# Reading a nanobody interface on an ArsR family regulator

An arginine projects from a helix of the target, an ArsR family transcriptional regulator from Acetobacter. Its long stem offers a surface for packing and its tip a positive charge, right beside a patch of leucine, methionine and valine. Our binder, a nanobody (VHH) of 124 residues, is modelled against this site. Nothing here rests on measurement: every structure and every effect is a prediction.

The target sequence: MSPATEIAADRRRKVLDALAQMRDGLLGEDLILRVVCDMGRDTDRTILRADLEFLQQHGCVRIEKLEKAGGELWLVKLTDDGLLAAQGHLRVSGVARRTVG

The starting nanobody: DVQLVESGGGLVQPGGSLRLSCAASGFTIRDAEMSWFRQAPGKEREFIGAISWGDGDTYYAVSEKGRFTISRDNSKNTLYLQMNSLRPEDTAVYYCAAVGPLRYGNRVLLTQYWGQGTLVTVSS

Backbone model:
Amino acid sequence: MSPATEIAADRRRKVLDALAQMRDGLLGEDLILRVVCDMGRDTDRTILRADLEFLQQHGCVRIEKLEKAGGELWLVKLTDDGLLAAQGHLRVSGVARRTVG
Amino acid sequence: DVQLVESGGGLVQPGGSLRLSCAASGFTIRDAEMSWFRQAPGKEREFIGAISWGDGDTYYAVSEKGRFTISRDNSKNTLYLQMNSLRPEDTAVYYCAAVGPLRYGNRVLLTQYWGQGTLVTVSS
């Protein structure tokens, strides 16, 4: 696995981890972006949106694109499979495995 | 201690307006993503809208667009929901919520807080 592929897989893991902390599995892209950066993975909105589309394509999230001043905000909902992946109970290609402890 | 307290609910006639407040203590609302939810009896909790962390941009569930306006007053540490053109189907308990990152050294945890809710009844 290339370093770039490994970095993307780790970044996607962090997205799932952030969503799984929410009671309803629901989080707006601005806070996801903040949390992934704070977890130490350098990213921007363009990179994050590509990861979100990847996760949706793999059945882990659903994306609702909402209108806001100056553009869109992506509201992201964790699916049942996304929760299983976050918990380490479902293997998803292109997403880093959950690190225990 | 973090606390969110909703107020401003009550009985209103169809077509009327209400402004709900959510007073926050124990944290600064500018540092969190603040949102409104509602739950009608026998239904799942429904997202209404949020005000984005930091810059204050608002966004709404499509079904609520145009009738509801979210704002905040950082000096009063209070979130608001202005509801216009109210309908009987808007009858619900309305909750505010806050989500913000909490750092422990190199770890980032998301913390979510909920208020106890304020009842809005829209009835003739």

Numbering runs sequentially along each chain, not by an antibody scheme. Each mutant is made from the best binder so far, the incumbent, and compared with it.

## The binding loops and the hydrophobic patch

Does V99M reduce the binder's predicted affinity? Yes, it does. The binder's V99, in CDR3, rests against target M22 and L31, whereas the mutant cannot be placed with confidence. Methionine is also hydrophobic but longer, so this spot may need a compact side chain. Valine stays.

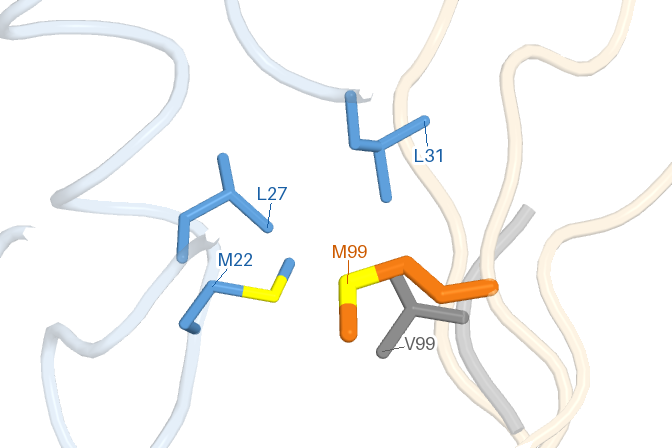
V99M is shown with the old side chain in gray, the new one in orange, and target M22, L27 and L31 in blue. The close-ups each come from a single predicted structure, whose polar contacts are dashed; the text counts only contacts that most of the models share.

Would a mutant with I29F and W53P bind better or worse than the incumbent? Far worse, by prediction, and no reliable pose emerges. The binder's I29, in CDR1, has no steady target contact, while W53, in CDR2, lies against target R34. Proline removes that broad ring and constrains the backbone, but phenylalanine could also disturb CDR1, so the blame cannot be assigned.

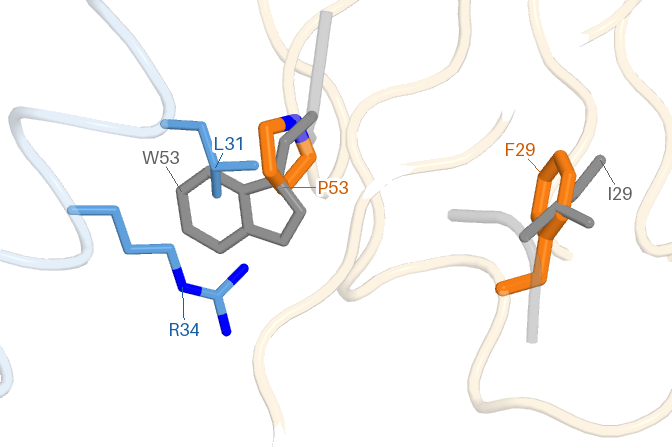
W53P and I29F appear with target L31 and R34.

Suppose E33H and L110W are both present. Is this a poorer binder? Yes, it is predicted to be. The binder's E33, in CDR1, only grazes target G28 and L31. Its L110, in CDR3, nestles among target A18, Q21, M22, L31 and V35 and makes a backbone hydrogen bond to Q21. The mutant's placement is uncertain. Tryptophan may overfill the hollow, though its effect is not isolated.

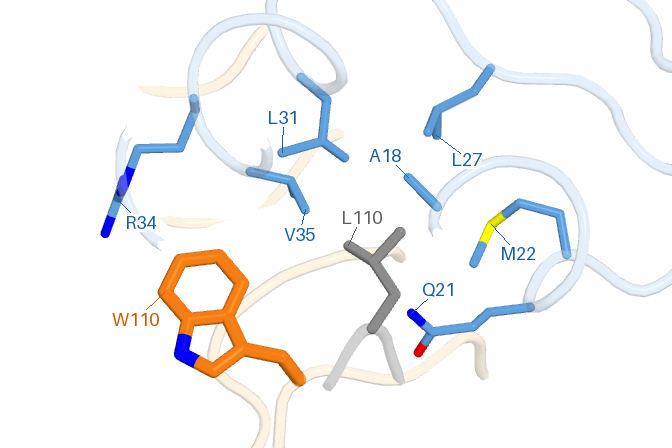
L110W is laid onto the earlier design's pose, among target residues including Q21, M22, L31 and V35.

Does L110S make a better or a worse binder? A worse one, in the computed comparison. Small, polar serine probably cannot replace leucine's packing in the hydrophobic hollow, and the mutant finds no dependable pose.

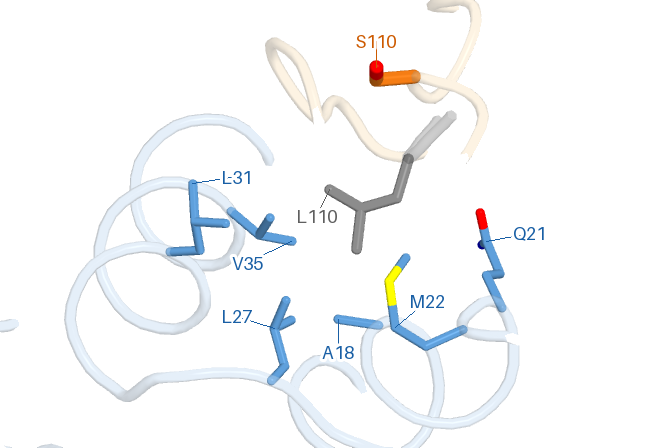
L110S is shown among target A18, Q21, M22, L27, L31 and V35.

Is binding preserved with L110G? No, it is predicted to fall, again without a trustworthy pose. Glycine could in principle keep the backbone hydrogen bond to target Q21, but it leaves the hollow empty and makes the loop more flexible. The leucine side chain itself seems to matter, and the starting design remains the incumbent.

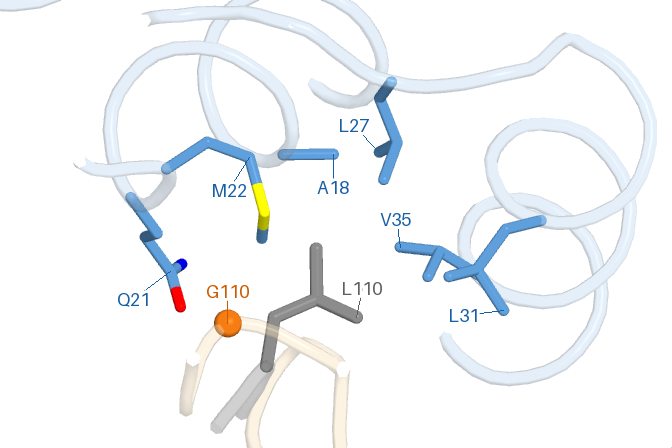
L110G faces target A18, Q21, M22, L27, L31 and V35.

Does L109S reduce the modelled affinity? No, it raises it greatly, and this mutant becomes the incumbent. Leucine and serine alike merely brush target Q21 from this CDR3 position. Elsewhere, binder E33 gains packing on target L31. Binder S52 loses its hydrogen bond to target D30, and binder D55 no longer sits near that like charge. Relief of repulsion may help, but the local contacts do not explain so large a gain.

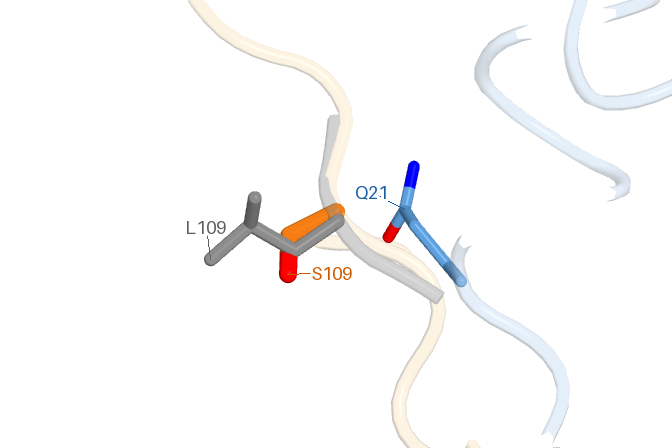
L109S is drawn beside target Q21.

## Along the target helix

Would W53K bind better or worse than the incumbent? The prediction is far worse. Binder W53 now spreads over target D30, L31 and R34, while the lysine mutant has no convincing placement. A slender, flexible chain is probably a poor substitute for a broad, flat group here.

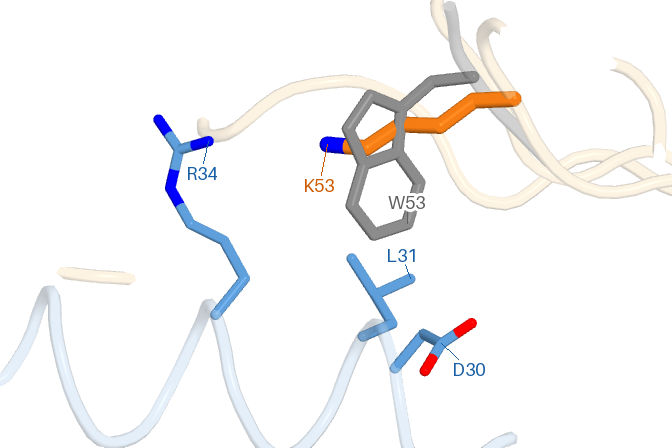
W53K is shown against target D30, L31 and R34.

Suppose we introduce P101I. Does the binder become poorer? No, it is predicted to improve. In the incumbent, P101 of CDR3 has no steady hold on the target, whereas isoleucine reaches target L31 and R34. Its branched hydrocarbon suits both a leucine and an arginine's stem, which plausibly explains the gain. P101I is carried forward.

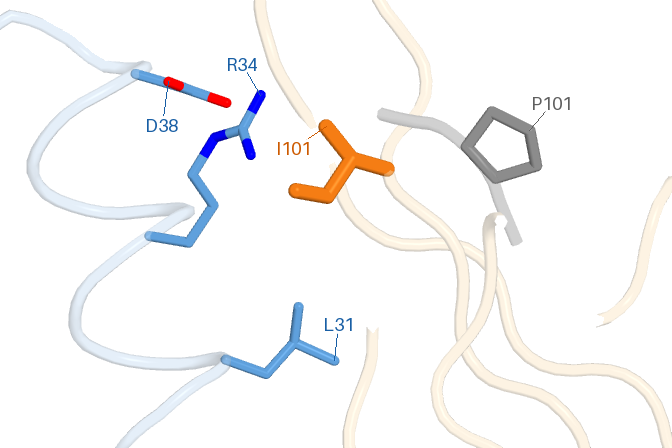
P101I appears with target L31, R34 and D38.

## The charged rim and the neighboring patch

Can you judge whether D57W gives a better or a worse binder? It gives a worse one, by prediction. Binder D57, in CDR2, lies against target K68. Tryptophan keeps that contact and adds target D30 and L73, while binder V108 loses its packing on target M39. Touching more residues need not help, and giving up a negative charge beside a lysine may cost more than the ring returns.

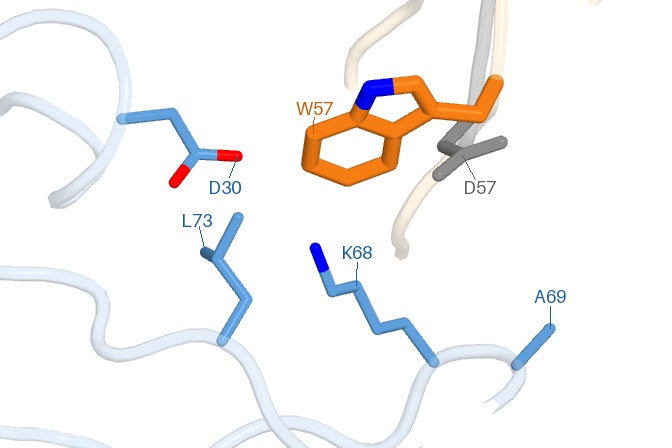
D57W is drawn with target D30, K68, A69 and L73.

Does binding hold up with L110H? No, the modelled binding drops sharply. Of leucine's packing partners, histidine keeps only target V35, and it trades the backbone bond to target Q21 for a hydrogen bond to D38. The losses spread through CDR3: binder I101 leaves target R34, binder R103 loses a salt bridge to target D38, and binder V108 leaves target M39. This suggests that leucine anchors the whole loop.

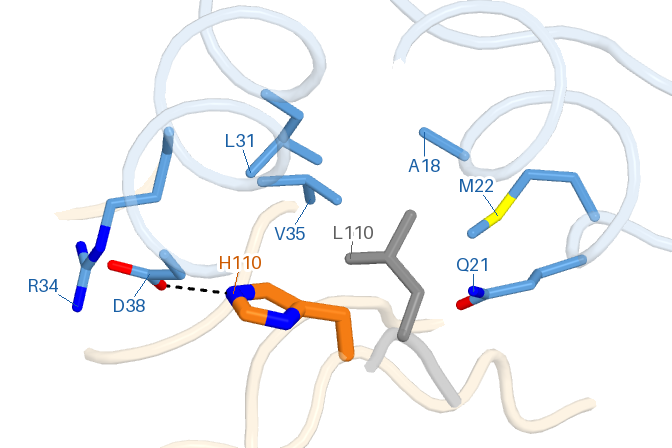
L110H sits among target residues including Q21, M22, L31, V35 and D38.

Does T58H reduce the expected affinity? Yes, so threonine stays. Both side chains at this CDR2 position scarcely reach target K68, and the contacts leave the loss unexplained.

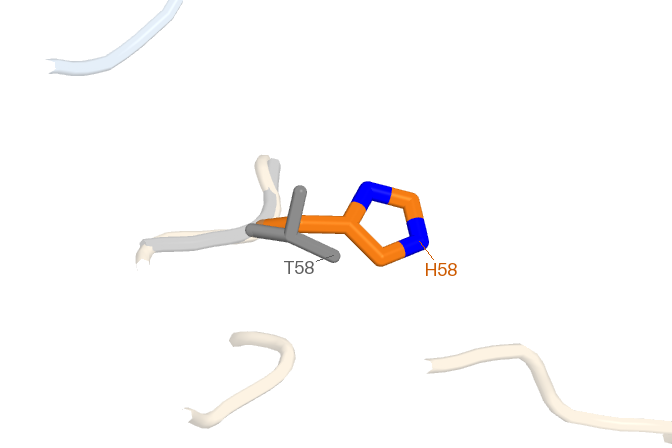
T58H is shown with no target residue near enough to draw.

Would S52E together with V99T bind better or worse than the incumbent? Better, according to the prediction, and both are kept. Binder S52, in CDR2, only skims target D30, K68 and L73. Glutamate forms a salt bridge with K68 and presses against D30 despite their like charges. Binder T99, similar in shape to valine, keeps the packing on target M22 and L31. The salt bridge is a tempting explanation, but neither mutation is tested alone.

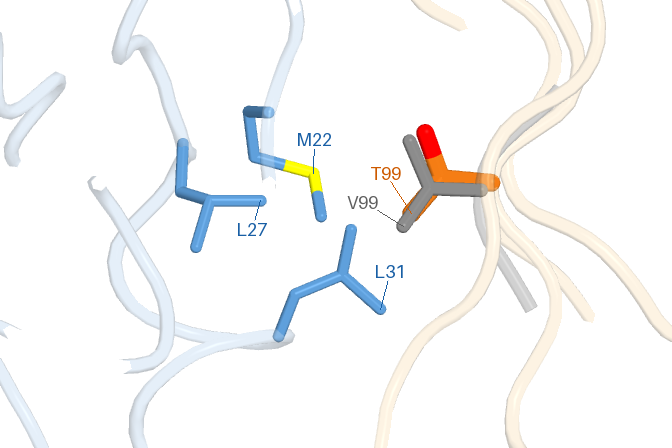
V99T is shown beside target M22, L27 and L31.

## Around the target's basic residues

Suppose I101D is present. Is the binder poorer? No, it is predicted to be about as good as before. Isoleucine's packing on target L31 and R34 gives way to a salt bridge with R34, and binder L110 loses contact with target M22. Charge pairing appears to offset the lost packing. The incumbent keeps isoleucine.

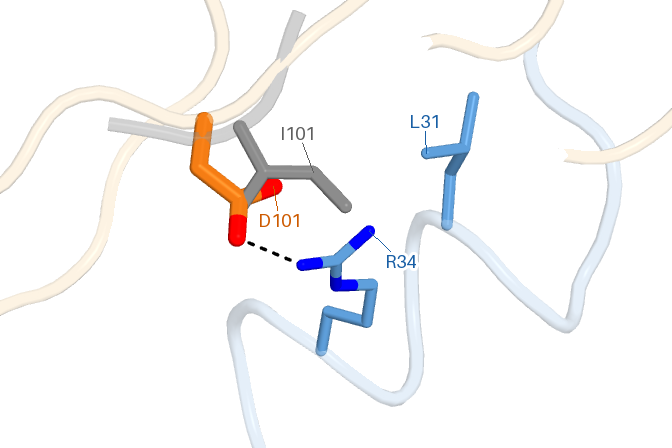
I101D is drawn with target L31 and R34.

Do R30S and W53R together make a better or a worse binder? Neither; computed binding stays comparable, and the incumbent stands. Binder position 30, in CDR1, has no steady target contact either way. At 53, packing on target D30, L31 and R34 gives way to a like charge near R34. Meanwhile binder F37 gains contact with target D24, binder E52 shifts its packing from target D30 to K68, and binder Y59 leaves K68. These shifts, or arginine's flat head group, may explain why this pair is tolerated when lysine in an earlier incumbent is not, but the contacts do not settle it.

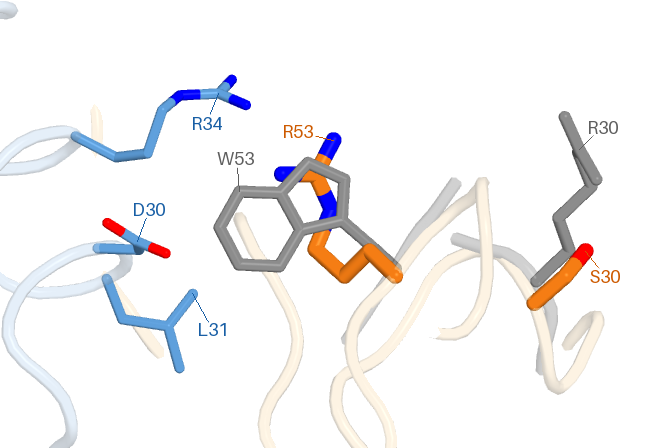
W53R and R30S appear with target D30, L31 and R34.

Is binding preserved with D57E? Yes, the prediction is essentially unchanged. Glutamate still lies against target K68 and adds a salt bridge to it, while binder Y59 loses its contact with that lysine. The two effects may cancel. Either acid seems to suit the position, and aspartate stays.

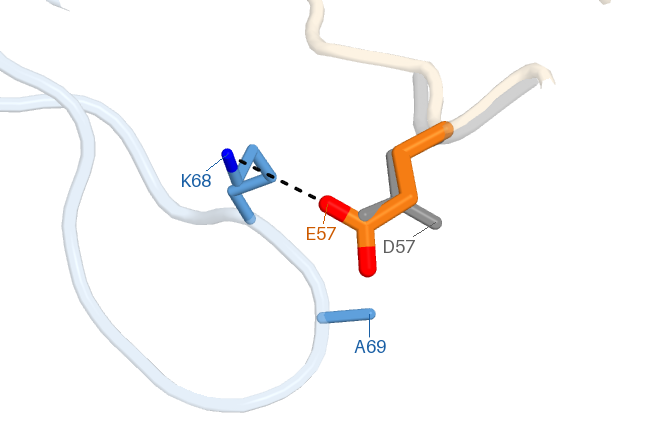
D57E is shown next to target K68 and A69.

Does Q112Y reduce the predicted affinity? Yes, severely. Binder Q112, in CDR3, leans on target M22 and hydrogen bonds to the backbone of target R23. The mutant has no reliable pose. A bulky, rigid tyrosine probably cannot put its polar tip where glutamine puts its amide.

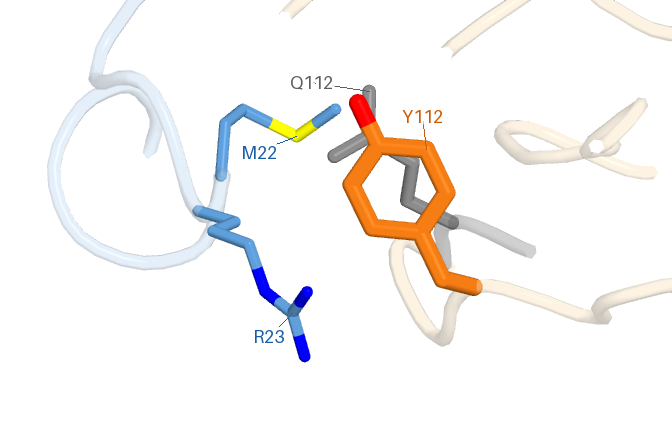
Q112Y is drawn beside target M22 and R23.

## The whole interface

The best design carries S52E, V99T, P101I and L109S. It is predicted to bind far better than the start, and its modelled interface is confident.

Its sequence: DVQLVESGGGLVQPGGSLRLSCAASGFTIRDAEMSWFRQAPGKEREFIGAIEWGDGDTYYAVSEKGRFTISRDNSKNTLYLQMNSLRPEDTAVYYCAATGILRYGNRVSLTQYWGQGTLVTVSS

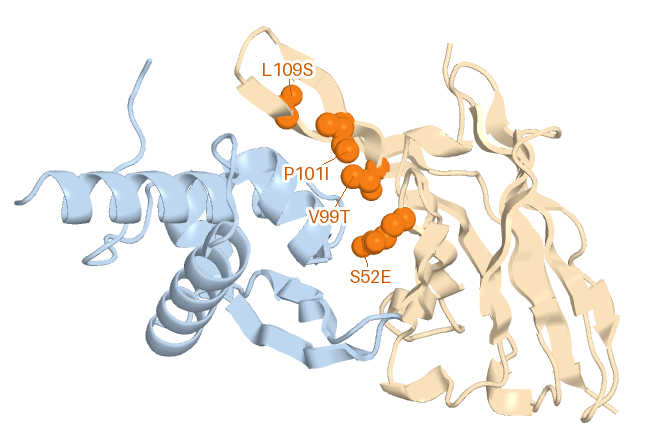
The final complex shows the target in pale blue and the binder in pale orange, with side chains that differ from the start as orange spheres.

What does this target want from a binder? The predictions favor a CDR3 closely fitted to the hydrophobic patch. That means leucine at binder position 110, finally resting on target M22, L27 and V35, a compact branched residue at 99, and glutamine at 112 to reach the backbone of target R23. Binder position 101 can engage target R34 through either packing or a salt bridge. Serine is strongly favored over leucine at 109, for unclear reasons.

In CDR2, the predictions favor tryptophan at 53 across the target helix and an acid at 57 beside target K68. Glutamate at 52 pairs with that same lysine, though it is supported only in company with binder T99. The binder's F37, F47 and Y59 cover the target's strand leucines, but no mutant tests them.

The predictions argue against tiny, polar or aromatic replacements for binder L110, proline or lysine at 53, and bulkier substitutions such as D57W, T58H, V99M and Q112Y.